Student: A glutamate on one strand of the target meets two positive side chains of the starting antibody Fv. The target is a sulfurtransferase TusA family protein from the TACK group.

Target: MDIEKLDVRGKMCPLPVAFTKRKLDAMASGQLLEVTGEGELEFDNVQRWVKNQGHEVVEASRSGGEFKVLVKKR

Starting Fv: VH: QVQLQQSGPELVRPGVSVKISCKGSGYTNTLYKIHWVKQSHAKSLEWIGVFRFYFGKINYNQKFKGRATMTVDKSSSTAYMELARLTSEDSAIYYCARQDLLTKGPRGMNYWGQGTSVTVSS VL: DIVLTQSPASLAVSLGQRATISCRASESLIYLDENELNWFQQKPGQPPKLLISAASKLASGVPARFIGSGSGTDFSLNIHPVEEDDTAMYFCQQYSNFRYTFGGGTKLEIK

A model of the two together, with the target as the first chain:
Amino acid sequence: MDIEKLDVRGKMCPLPVAFTKRKLDAMASGQLLEVTGEGELEFDNVQRWVKNQGHEVVEASRSGGEFKVLVKKR
Amino acid sequence: QVQLQQSGPELVRPGVSVKISCKGSGYTNTLYKIHWVKQSHAKSLEWIGVFRFYFGKINYNQKFKGRATMTVDKSSSTAYMELARLTSEDSAIYYCARQDLLTKGPRGMNYWGQGTSVTVSS
Amino acid sequence: DIVLTQSPASLAVSLGQRATISCRASESLIYLDENELNWFQQKPGQPPKLLISAASKLASGVPARFIGSGSGTDFSLNIHPVEEDDTAMYFCQQYSNFRYTFGGGTKLEIK
């Protein structure tokens, strides 16, 4: 029910991925995390890293230079 | 256990609008998308658009943008698609389809309504 | 828009044999190492039913004799062994960038 939130807008590579990792490491399996960030490169980087770690990208969206990625912890 | 019930058949004249409803059941959350799909007389399938419920975003097929309007009433779990300025080429079966974001296994258009026949006749 | 071309338009296959349906995309469907292609079955008088997502992942309740394969722009659906209940239209569908298109469909008949 509750979805964890992480805002990495204003962070430059590699911080969005690093903060996403730190947040997910503190979460239980099956929990949901919404990551808010900016930039097309970081949109792909966060998703790629999440998938490479075995987590699931449940949904993703971009608007106005910002993005949101919904992740399900493995 | 998810079931989608669409509104009944429509017979209308050219130039009017039609609004089709798609009522869901068995919903447990808002983590899903609702698609609308047209199937013409040649059996071809054409995607109209998707309502992405979690982020509140709508994506339309360019061919229908400006004529199709998709809305959702969360309280009744009902999605709507209104198609304006109908011509005979809009005569088709229209489906709603639900894509669950948290369903175990493969995700896609997992659940489909029974279809709504629209006939545009002069 | 990405165009999906299916072949053949129709085929008739003897019971127990193999049916092969091809789907070619006008551009690569790979995003972050996943092929964004689904397969659907539509029996007469029924809505479409999801068979396979991500080119090869079998949907719940779908028999293992349905096998999706391919990558990039070239995909296939194999049905082996073919059963009488497999008489249907089959559609590929791509979902790249939240824009969806369907192939033209392939009619499968059991002779």

What surrounds that glutamate?

Tutor: It is target E59, numbering sequentially along each chain, antibody chains included. The heavy chain covers it and the surrounding strands, while light CDR-L1 reaches a helix bearing target D44, Q47, R48 and K51. All structures and binding effects here come from computation, not measurement.

Student: What happens with heavy L101R/L102I plus light Y31F?

Tutor: The variant is much less likely to bind, by the model, and has no reliable pose. In the parent, meaning the best design so far, both CDR-H3 leucines touch target V58, and light Y31 hydrogen-bonds to target D44 and Q47. Phenylalanine lacks that hydroxyl, and arginine brings charge to a greasy contact, but the blame cannot be divided.

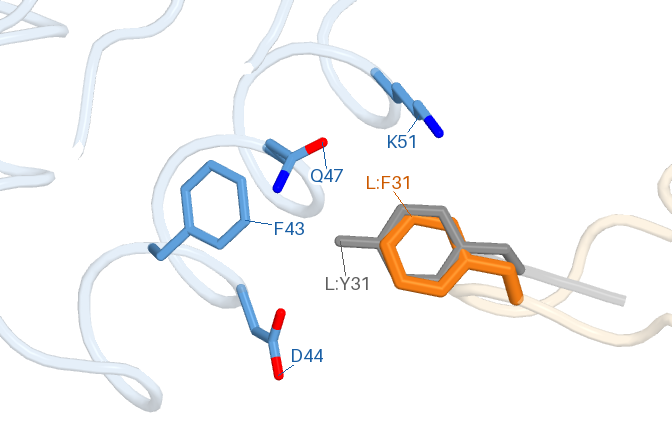
Light Y31F is shown by target D44, Q47 and K51, with the old side chain gray, the new one orange and the target blue. The close-ups each come from a single predicted structure, whose polar contacts are dashed; a bond that most other predictions lack is treated as absent in the text.

Student: And heavy F55L with light E34L?

Tutor: Predicted affinity is far lower, again without a dependable pose. The parent's heavy F55, in CDR-H2, lies across target E59, A60, S61 and K68, and light E34 forms a salt bridge with target K51. Leucine offers less surface at the first position and no charge at the second, so either could matter.

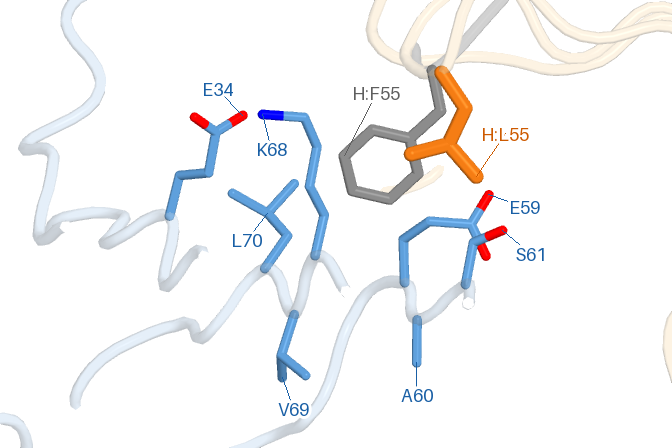
Heavy F55L is shown with target E59, A60, S61, K68 and their neighbors.

Student: How about heavy R107K with light F98Y?

Tutor: This pair is predicted to improve binding and becomes the parent. Heavy K107 keeps the arginine's salt bridge to target E56 without its close approach to positive target K72. In CDR-L3, light F98 only touched target A60, whereas tyrosine also hydrogen-bonds to that residue's backbone and to target E59. Less repulsion and added hydrogen bonds may both contribute.

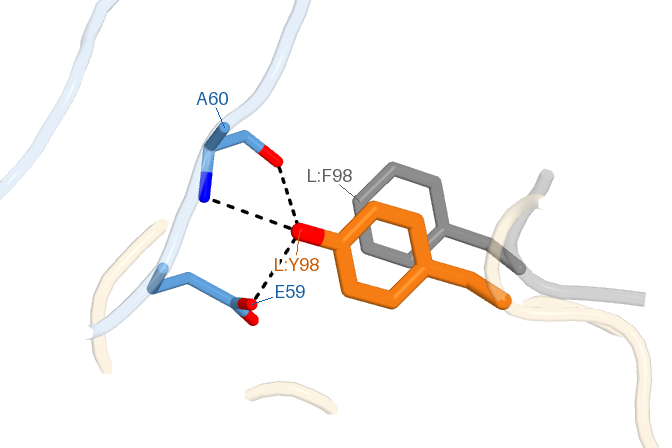
Light F98Y is shown beside target E59 and A60.

Student: What does reversing a charge with heavy K57E do?

Tutor: It is expected to enhance affinity, and it carries forward. The CDR-H2 lysine only grazed target S61 and S63, while glutamate hydrogen-bonds to S61. Heavy K33 also settles against target E59. A carboxylate accepts hydrogen bonds well, which probably suits the serine's hydroxyl.

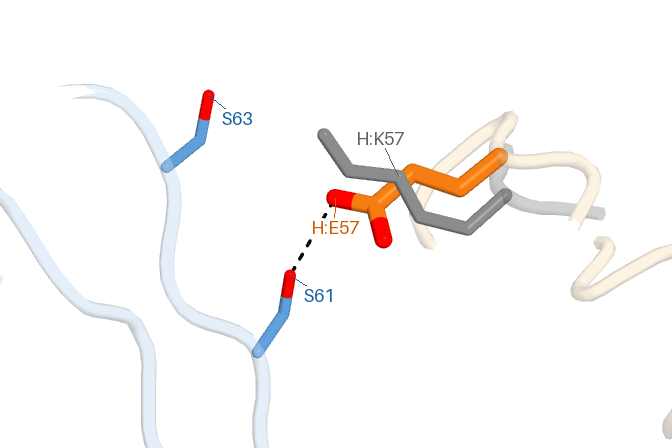
Heavy K57E is shown near target S61 and S63.

Student: What about heavy R52K with light L32Y?

Tutor: That variant is predicted to bind much worse. Lysine retains the salt bridge to target E59 but loses arginine's hydrogen bond to the target A60 backbone. Light Y32 still lies along the helix, exchanging a backbone hydrogen bond to target K51 for bonds to target D44, which light Y31 releases. Heavy K33 and L101 also stop packing against target E59. The new bonds apparently do not make up for these losses.

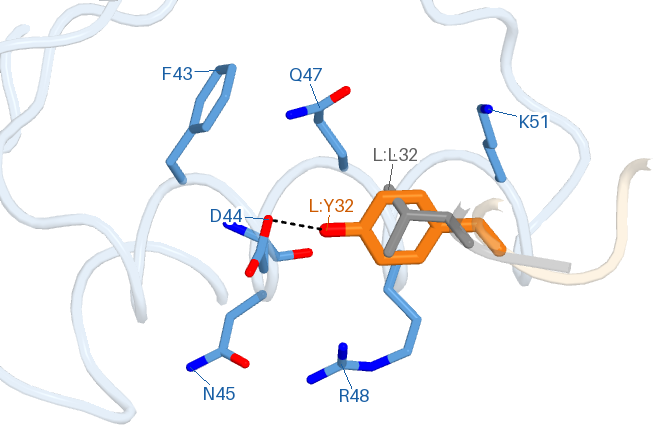
Light L32Y is shown with target D44, Q47, R48, K51 and nearby residues.

Student: And heavy Y54M/L102V?

Tutor: Predicted affinity is much lower. Heavy Y54, in CDR-H2, rests against target I3, E34 and L70 and hydrogen-bonds to that glutamate. Methionine touches only target E59 and L70, with no such bond. The shorter heavy V102 keeps target L32 but loses M1 and V58. Both replacements thin the nonpolar contact, a likely cost.

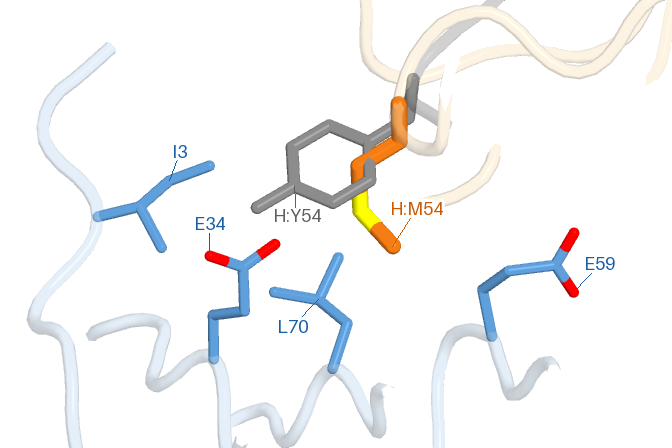
Heavy Y54M is shown among target I3, E34, E59 and L70.

Student: What of heavy Y54R alone?

Tutor: It is predicted to impair binding. Arginine still touches target I3 and forms a salt bridge with target E34, but leaves L70 and approaches positive target K5. Heavy R52 loses its backbone hydrogen bond too. This partly greasy spot seems to prefer a neutral ring with a polar tip.

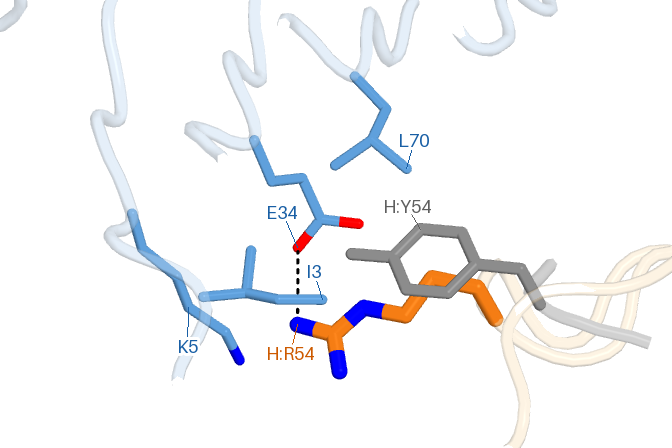
Heavy Y54R is shown with target I3, K5, E34 and L70.

Student: How does heavy K33L/K104D with light E34D fare?

Tutor: It is predicted to bind better and becomes the parent. In CDR-H1, heavy L33 gives up the lysine's salt bridge and only brushes target E59. Heavy position 104, previously without steady contact, now brings an acid just within reach of target K72. Light D34 preserves the bridge to target K51. Removing a positive charge near K72 may help, but the contacts do not clearly explain the gain.

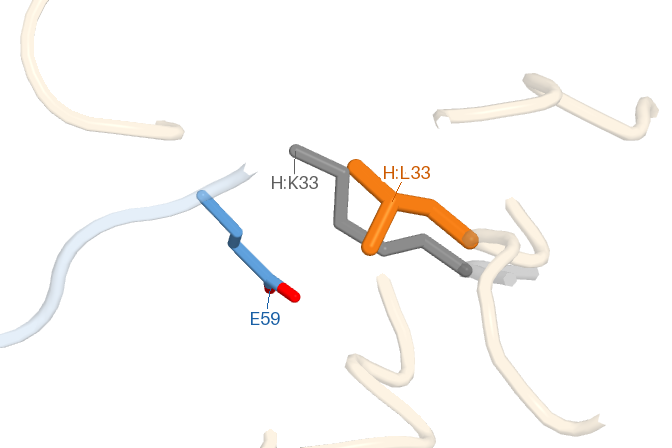
Heavy K33L is shown next to target E59.

Student: What about heavy L31V/Y32I in CDR-H1?

Tutor: Predicted affinity is higher, so both replacements stay. Heavy V31 touches target M1 and L70 as leucine did, and neither residue at heavy position 32 makes steady contact. The difference appears in CDR-H3, where target K72 gains a salt bridge with heavy D104 and a hydrogen bond with the heavy L102 backbone. The effect may be indirect, through how the loops sit together.

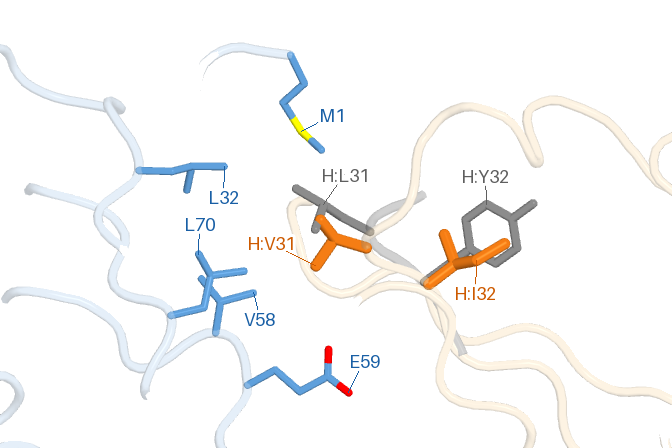
Heavy L31V/Y32I is shown with target M1, L32, V58, E59 and L70.

Student: And heavy L101M?

Tutor: Predicted affinity is about the same, and the parent stays. Leucine at this stage touches target E59, and methionine reaches V58 as well. Either nonpolar side chain seems adequate, and the extra contact brings no evident gain.

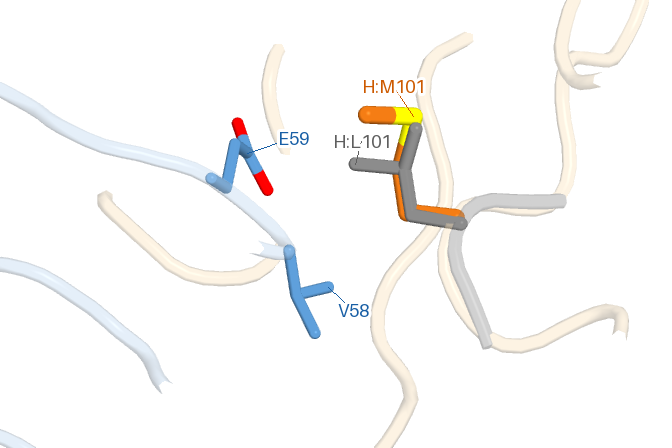
Heavy L101M is shown by target V58 and E59.

Student: What happens with heavy R52S/F55M?

Tutor: The variant is far less likely to bind, by the model. Serine hydrogen-bonds to target E59 but supplies neither the salt bridge nor the bond to the A60 backbone. Methionine keeps most of the ring's contacts but misses target S61, and heavy L102 loses its bond to target K72. Leaving E59 without a positive partner is a plausible cause, though it is not isolated.

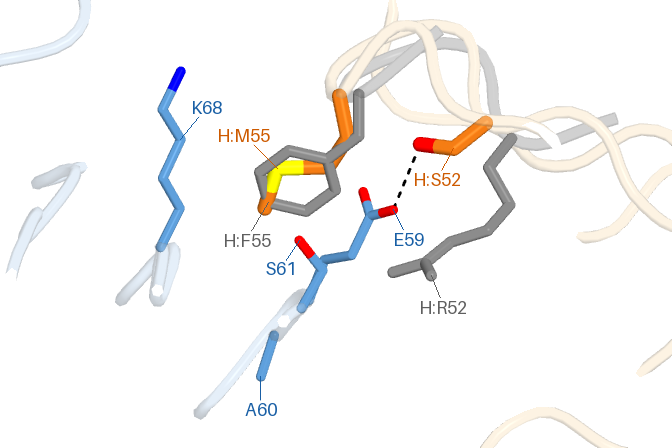
Heavy R52S/F55M is shown with target E59, A60, S61 and K68.

Student: And light L32I/D33T?

Tutor: Predicted binding is essentially unchanged, so the parent remains. Isoleucine covers target Q47, R48 and K51 like leucine, without the backbone hydrogen bond. Light T33 skims target K51 and N52, where aspartate had no steady contact. Light Y31 loses its bond to target D44 but nestles against Q47. These helix contacts appear to tolerate some rearrangement.

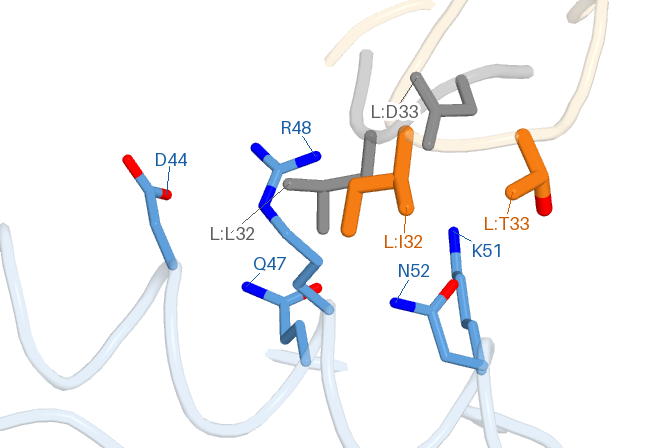
Light L32I/D33T is shown beside target D44, Q47, R48, K51 and N52.

Student: What about heavy T30F/F55Y?

Tutor: This is expected to reduce affinity sharply, and no trustworthy pose emerges. In the parent, heavy T30 of CDR-H1 scarcely meets target M1, while heavy F55 lies over the E59 strand. A new ring at one position or a hydroxyl at the other might crowd the interface, but that is conjecture.

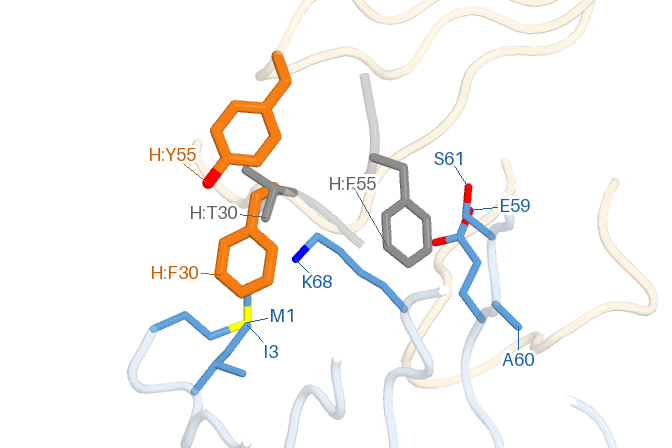
Heavy T30F/F55Y is laid onto the parent's pose, with target M1, I3, E59, A60, S61 and K68.

Student: And heavy T30W/L101H?

Tutor: It is predicted to bind worse. Tryptophan finds no steady contact, and neighboring heavy V31 loses target M1. Histidine keeps leucine's contact with target E59 and adds V58, including a hydrogen bond to its backbone. However, heavy R52 fits less closely against E59, and light L32 shifts from target R48 toward D44. These disturbances may outweigh the new bond.

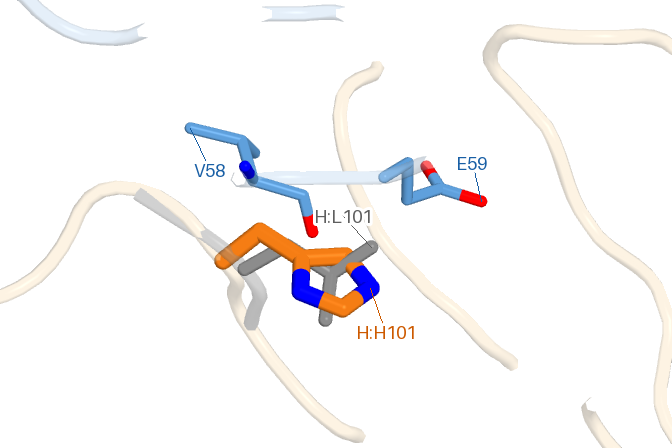
Heavy L101H is shown near target V58 and E59.

Student: How about heavy L102M with light Y98R?

Tutor: That combination is predicted to impair binding. Methionine keeps target L32 and V58 but loses the backbone hydrogen bond to target K72. Light R98 still bonds to the target A60 backbone, yet touches S61 instead of E59, and heavy R52 loses its own bond to A60. The two arginines may compete, though the methionine could also be responsible.

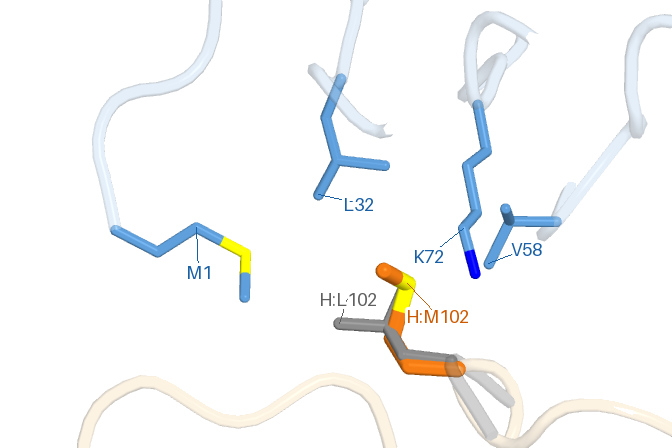
Heavy L102M is shown with target M1, L32, V58 and K72.

Student: Which design comes out best overall?

Tutor: The one carrying heavy L31V/Y32I/K33L/K57E/K104D/R107K and light E34D/F98Y. It is predicted to bind far better than the start, with a confidently modelled interface.

Final Fv: VH: QVQLQQSGPELVRPGVSVKISCKGSGYTNTVILIHWVKQSHAKSLEWIGVFRFYFGEINYNQKFKGRATMTVDKSSSTAYMELARLTSEDSAIYYCARQDLLTDGPKGMNYWGQGTSVTVSS VL: DIVLTQSPASLAVSLGQRATISCRASESLIYLDDNELNWFQQKPGQPPKLLISAASKLASGVPARFIGSGSGTDFSLNIHPVEEDDTAMYFCQQYSNYRYTFGGGTKLEIK

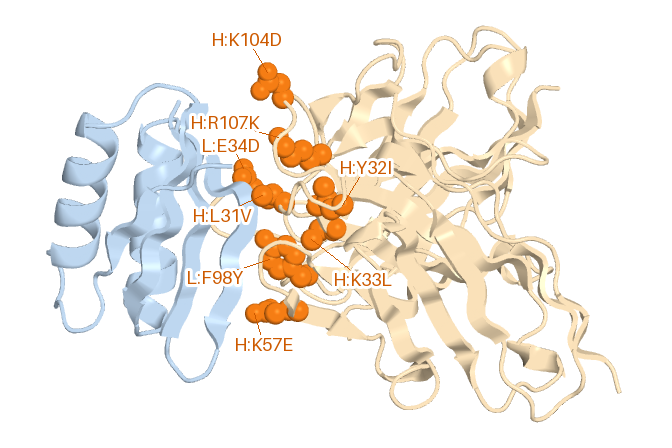
The final complex is shown with the target pale blue, the binder pale orange and the side chains that differ from the start as orange spheres.

Student: So what does this target want from a binder?

Tutor: The predictions favor arginine at heavy 52 and tyrosine at light 98, together engaging target E59 and the A60 backbone. A second salt bridge to E59 from heavy 33 appears dispensable. Over the strands, they favor tyrosine at heavy 54, phenylalanine at heavy 55, and nonpolar side chains at heavy 31, 101 and 102, with leucine at the last.

Around the rim, they favor glutamate at heavy 57 for target S61, aspartate at heavy 104 for target K72, and lysine at heavy 107 for target E56. At the helix, they favor tyrosine at light 31, leucine or isoleucine at light 32, and an acid at light 34 for target K51.

They argue against positive charge near target K5 or K72, large rings at heavy 30, and replacing heavy R52, Y54 or F55. Of these warnings, only the one about heavy Y54R rests on a lone replacement, so the others are less certain.